Client: My target is DNA-entry nuclease from Listeria: MTTPSEKELQKAAAEKQARIDAENAEKERIAKEEQASKEKEAAEQKANEEKEREQQEAQDSAPAQEQGQIKGSYSGIYHVPGSTYYDRTTNVKEWFNTVAEAEAAGYRAPKR

My starting minibinder is: SPPGLATEEDFQRMIASARREGTRESFLAAFDRIRNAAKRSGQKELGNKADNRAELLVDELGL

What does the site look like?

Consultant: Binder helix 2 meets target T84 and R88. Helix 3 lies against target S73, S75, I77, H79 and Y85, and reaches R108, P110 and K111, while the tail meets R112. The binder has 63 residues, so higher numbers always belong to the target. All structures and binding effects here are computed, not measured.

Client: Would E55M bind better or worse than the start?

Consultant: Worse, by prediction. Binder E55, on helix 3, hydrogen-bonds to target S73, S75 and H79 and contacts I77 and Y85. With methionine, no reliable pose emerges, probably because it cannot replace that polar network. The start remains the incumbent, our best design so far.

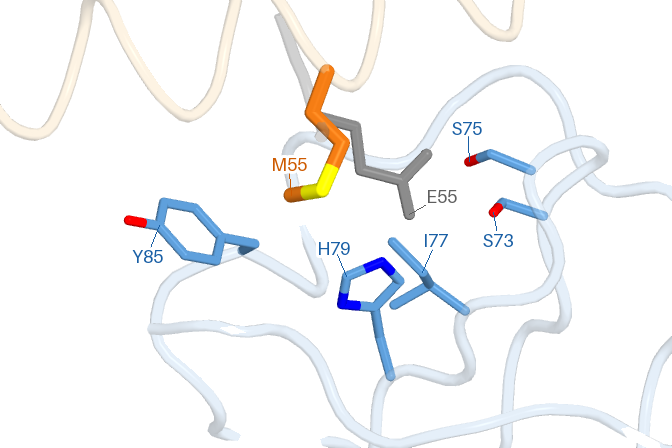
E55M beside target S73, S75, I77, H79 and Y85, with the old side chain gray, the new one orange and target residues blue. Only one of the repeated predictions is pictured each time, with dashes for its possible hydrogen bonds; the discussion ignores those that don't recur across predictions.

Client: How would you characterise the effect of L63F?

Consultant: Neutral: predicted binding is about the same, so the incumbent stays. The terminal leucine only grazes target R112, and phenylalanine finds no lasting partner. A new hydrogen bond from binder N48 to target N91 brings no evident benefit.

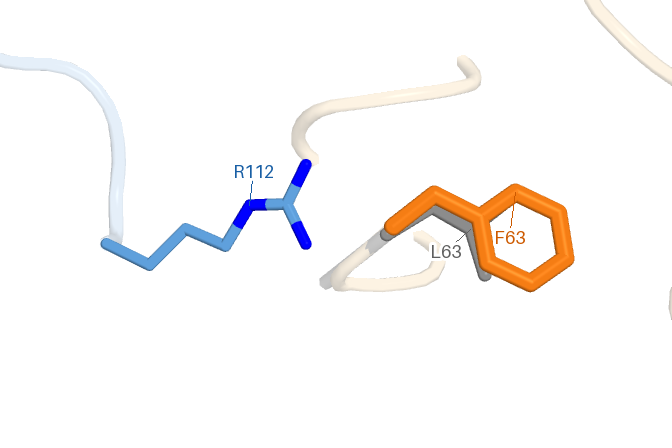
L63F beside target R112.

Client: How do R24Q and V58A together alter recognition?

Consultant: Modelled recognition improves greatly, making this variant the incumbent. On helix 2, Q24 rests against target T84 without arginine's hydrogen bond. On helix 3, A58 still touches target Y85. Binder F27 and F31 now pack against Y85, F31 also meets R88, and E55 stops packing against Y85. Smaller side chains may let the aromatic rings settle in, but neither mutation can be credited alone.

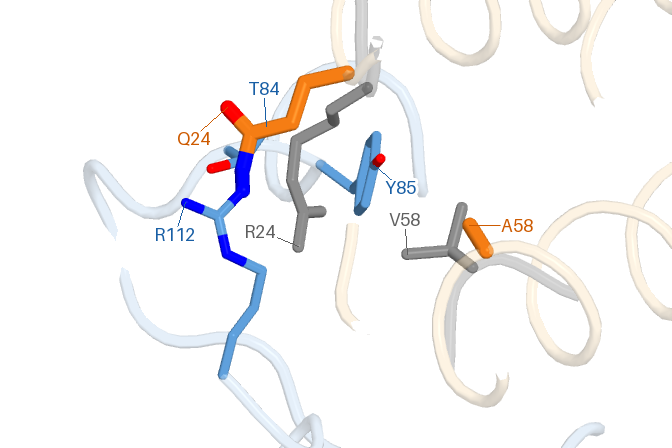
R24Q and V58A near target T84, Y85 and R112, with the old binder laid onto the new pose.

Client: Does F27V make the binder stickier?

Consultant: No, it is predicted to be less sticky, so F27 stays. Valine still reaches target Y85 but presumably covers less of its ring. Binder N48 gains contact with N91, while D32 loses packing against R88, D59 against P110, and N52 loses its backbone bond to S75.

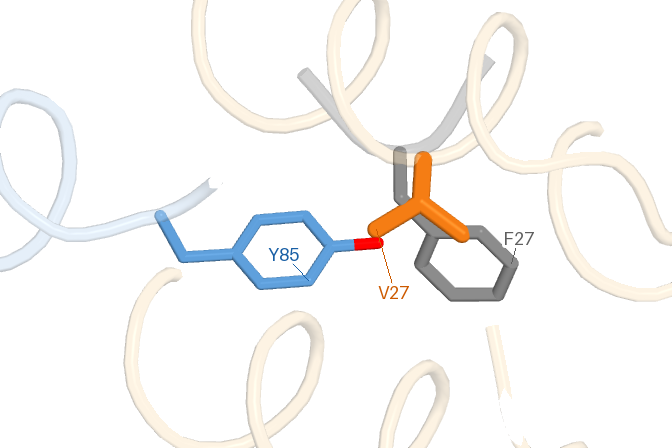
F27V beside target Y85.

Client: Is R35I with A54L and G62E a gain, a loss or neutral?

Consultant: A predicted gain, and all three carry forward. Binder R35 only skims target T90, whereas I35 lies against R88, possibly helped by removing a positive charge near that arginine. Position 54 makes no steady contact either way, and E62 packs against target R112 where glycine offers a backbone bond. Binder N52 now bonds to S75 through its side chain instead of its backbone, and N48 meets N91. The mutations' contributions cannot be separated.

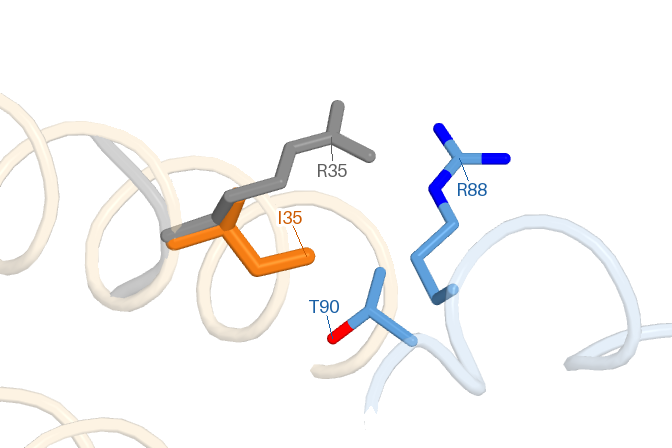
R35I near target R88 and T90, with the old binder laid onto the new pose.

Client: Would N52T bind better or worse than the incumbent?

Consultant: Worse, as modelled, so N52 stays. Its amide, on helix 3, hydrogen-bonds to both the backbone and side chain of target S75. Threonine touches S75 but bonds only through its own backbone, and binder I35 loses R88. The shorter side chain probably lacks the necessary reach.

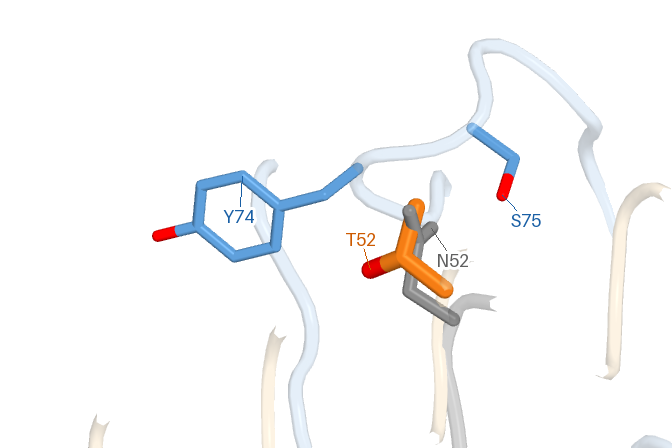
N52T beside target Y74 and S75.

Client: What is the effect of D51L?

Consultant: Favourable: predicted binding improves, and L51 joins the incumbent. Both residues merely brush target T90 from helix 3, so the contacts do not explain it. Leucine's greater preference for helices is one possibility.

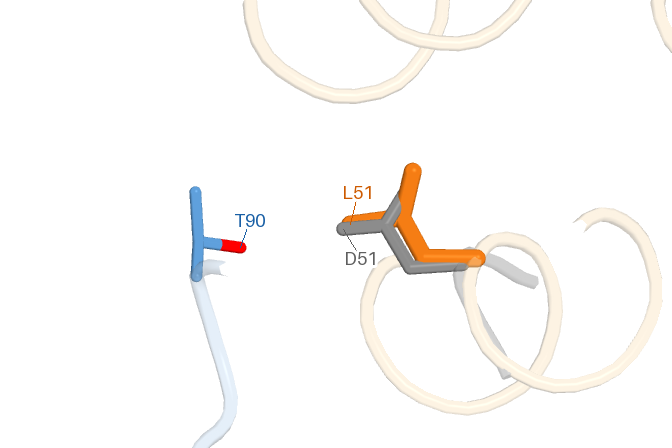
D51L beside target T90.

Client: How does L56A alter recognition?

Consultant: Computed recognition is essentially unchanged, and L56 stays. Alanine gives up most of this helix 3 residue's contact with target S75. New contacts may compensate: binder N52 meets Y74, and the backbones of N52 and L63 bond to S75 and R112 respectively.

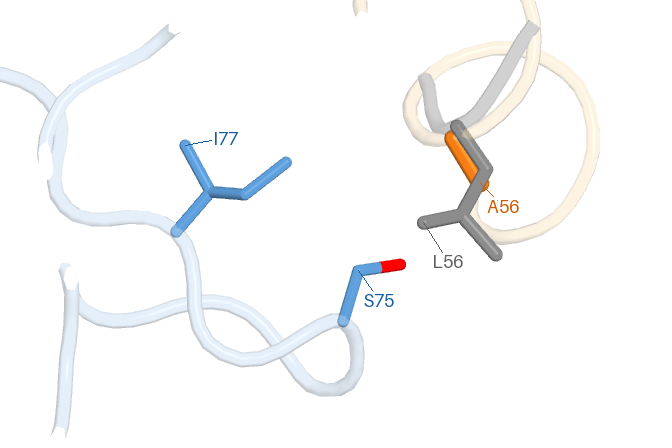
L56A beside target S75 and I77.

Client: Does E55L make it stickier?

Consultant: No, less sticky by prediction, so E55 stays. Leucine rests against target Y85 instead of I77 and forfeits the hydrogen bonds to S73, S75 and H79, although binder N52 adds a backbone bond to S75. As with methionine, hydrophobic bulk seems a poor substitute for the carboxylate.

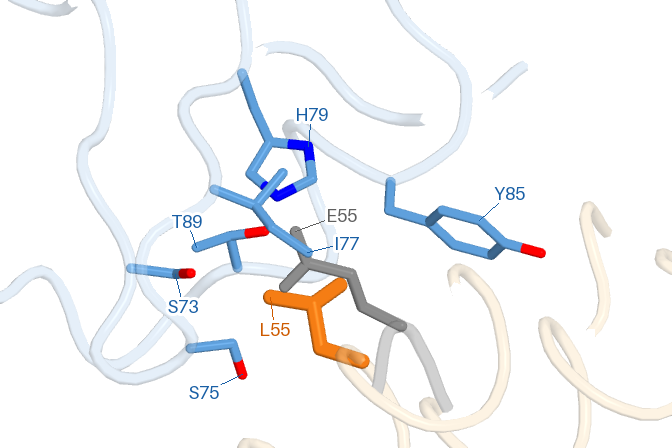
E55L among target S73, S75, I77, H79 and Y85.

Client: Is F31P a gain, a loss or neutral?

Consultant: A large predicted loss, so it is dropped. Binder F31 packs against target Y85 and R88, and proline keeps only R88. Binder I35 loses R88 and T90, while L28 gains a backbone bond to R88. Besides removing the aromatic ring, proline probably distorts helix 2.

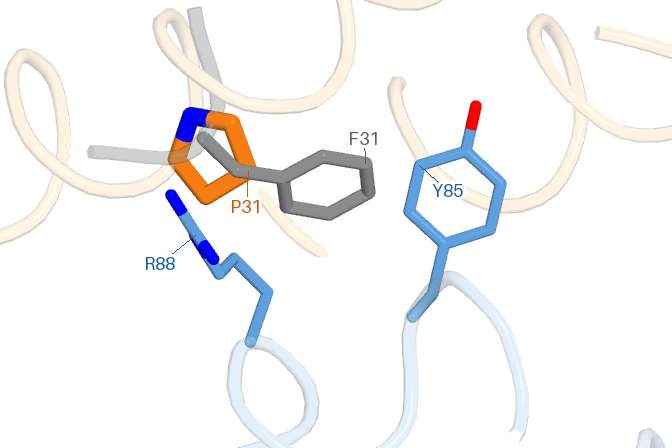
F31P beside target Y85 and R88.

Client: Would F31Q bind better or worse?

Consultant: Worse, in the predictions, and F31 stays. Glutamine also keeps target R88 and loses Y85. Binder D32 gains packing against R88, but I35 loses its contacts and L63 its backbone bond to Y85. Since glutamine suits helices, the missing ring itself appears to matter.

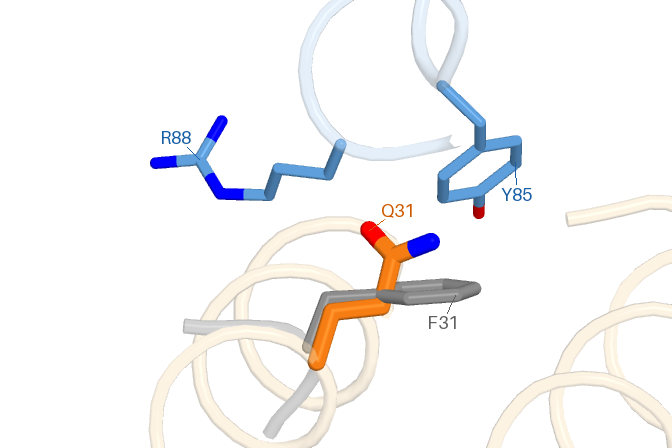
F31Q beside target Y85 and R88.

Client: How would you characterise F27L, D32P and D59Y together?

Consultant: Very unfavourable: predicted binding suffers badly, and none is kept. L27 still touches target Y85, but P32 loses the salt bridge to R88. On helix 3, Y59 retains packing against I77, P110 and K111, swaps the R108 salt bridge for a hydrogen bond and packing, and loses the bond to K111's backbone. Binder I35 and L28 change contacts as with F31P. Lost charge pairs and a strained helix could both contribute.

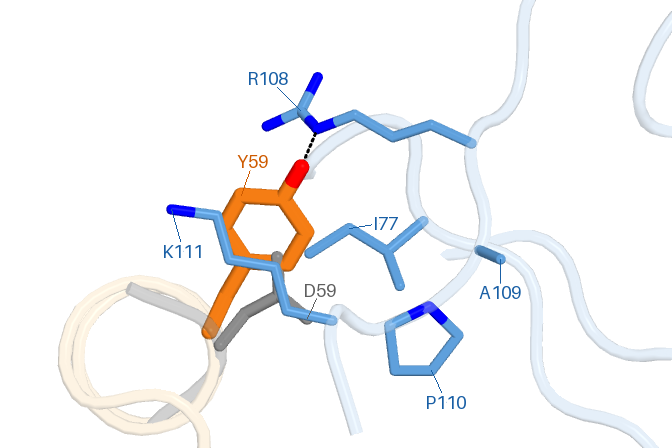
D59Y near target I77, R108, P110 and K111, with the old binder laid onto the new pose.

Client: How do Q24L, F27Q and N52V alter recognition?

Consultant: Predicted recognition worsens sharply, and the incumbent stands. The original residues engage target T84, Y85 and S75 respectively, while the variant has no dependable pose. Losing both a ring and the N52 amide plausibly hurts, but the blame cannot be divided.

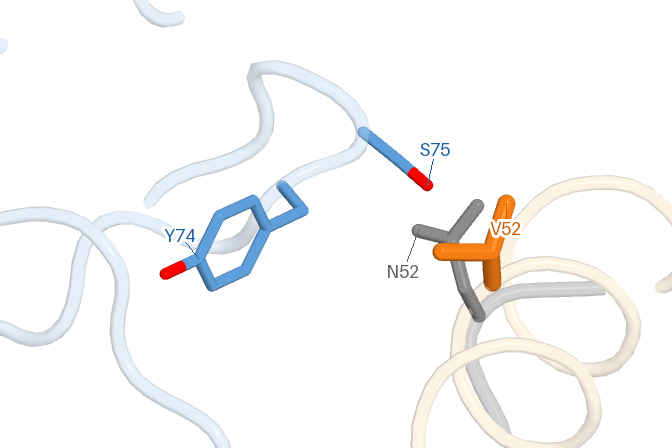
N52V beside target Y74 and S75.

Client: Does N52Q make it stickier?

Consultant: No, it is modelled as about equally sticky, so N52 stays. Glutamine exchanges the bonds to target S75 for one to Y74's backbone. Either amide can apparently reach this loop.

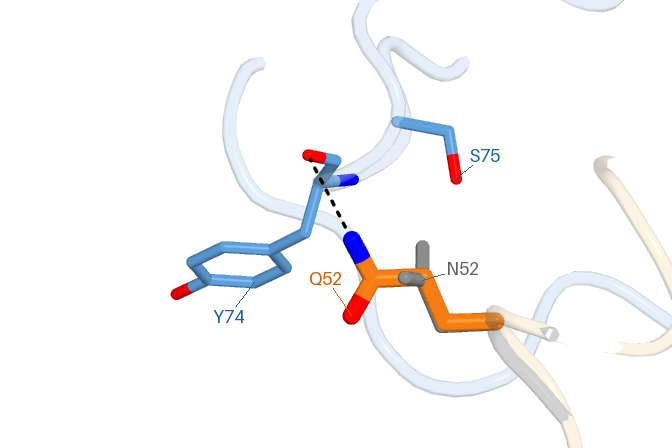
N52Q near target Y74 and S75, with the old binder laid onto the new pose.

Client: Is L28V with E55K and L63M a gain, a loss or neutral?

Consultant: A large computed loss, and none carries forward. In the incumbent, L28 on helix 2 lies against target Y85 and R88, L63's backbone bonds to Y85, and E55 holds its polar network. The variant cannot be placed confidently. Lysine's inability to accept those hydrogen bonds is a likely factor, though it is not isolated.

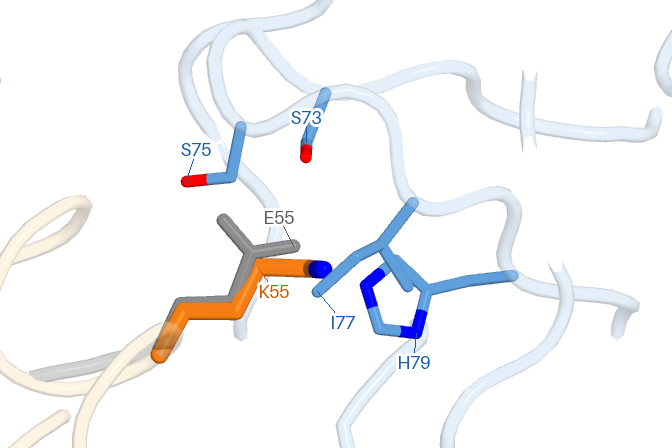
E55K near target S73, S75, I77 and H79, with the variant laid onto the earlier design's pose.

Client: Would F31L, E55D and E62H together bind better or worse?

Consultant: Far worse, by prediction, so the incumbent stays. No trustworthy pose shows what replaces the contacts of F31 with target Y85 and R88, E55 with its polar partners, or E62 with R112. Aspartate keeps the charge and may be too short, but the other mutations could also be responsible.

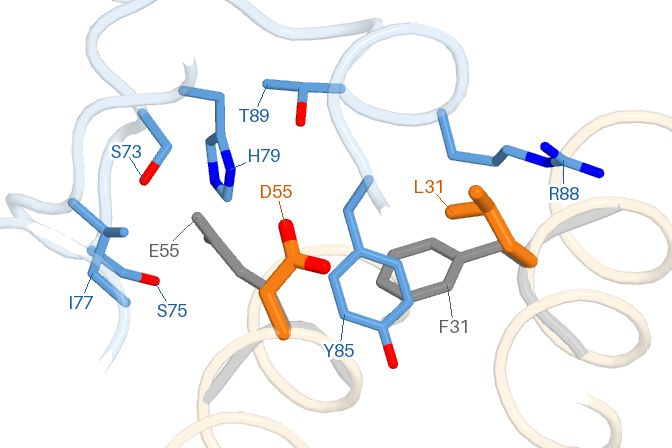
E55D and F31L near target S73, S75, H79, Y85 and R88, with the variant laid onto the earlier design's pose.

Client: What is the effect of F31Y?

Consultant: Neutral: expected binding is about the same, and F31 stays. Tyrosine preserves the packing against target Y85 and R88, supporting the inference that an aromatic ring suits this position.

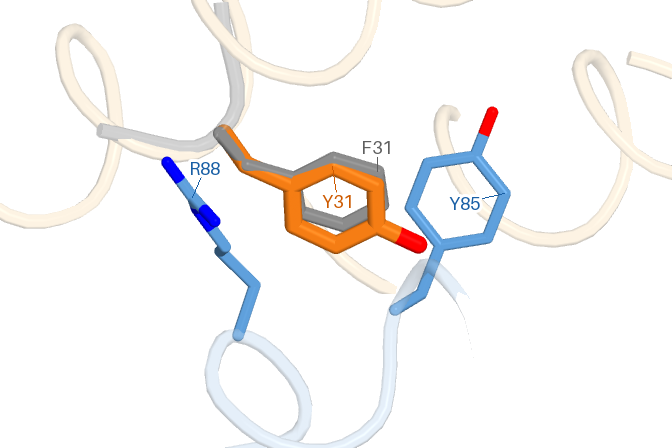
F31Y beside target Y85 and R88.

Client: How do F27K, L28F and E55G alter recognition?

Consultant: Modelled recognition worsens greatly, and the variant is dropped. No convincing pose remains. The mutations replace two residues that lie against target Y85 and remove the carboxylate serving S73, S75 and H79. Glycine may also loosen helix 3, but no single cause is established.

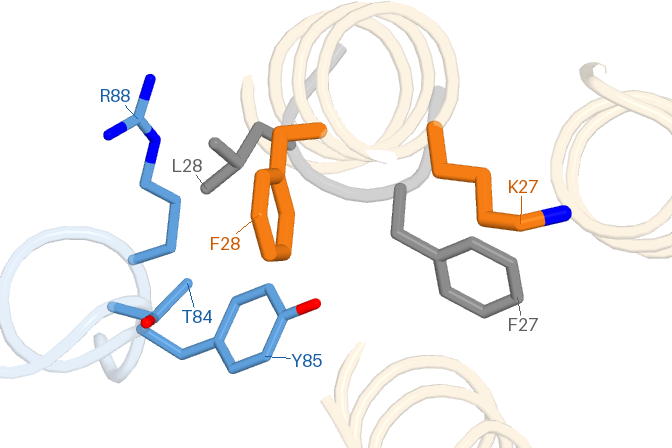
L28F and F27K near target T84, Y85 and R88, with the variant laid onto the earlier design's pose.

Client: Which design comes out best overall?

Consultant: The incumbent carrying R24Q, R35I, D51L, A54L, V58A and G62E. It is predicted to bind far better than the start, with a confidently modelled interface.

Its sequence is: SPPGLATEEDFQRMIASARREGTQESFLAAFDRIINAAKRSGQKELGNKALNRLELLADELEL

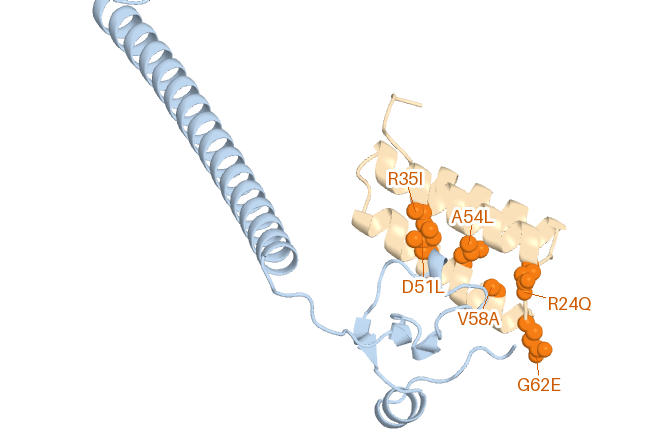
The final complex, with the target pale blue, the binder pale orange and side chains that differ from the start as orange spheres.

Client: What does this target want from a binder?

Consultant: The predictions favour hydrophobic packing around target Y85 and R88: phenylalanine at binder position 27 and phenylalanine or tyrosine at 31. L28, I35 and A58 complete that patch, though none is varied alone. On helix 3, they favour glutamate at 55 for target S73, S75 and H79, an amide at 52 for the Y74–S75 loop, and leucine over aspartate at 51. The best design also pairs binder D32 and D59 with target R88 and R108, while positions 56 and 63 each tolerate a substitution. The predictions argue against replacing E55, removing the aromatic rings, shortening the side chain at 52 or putting proline in helix 2.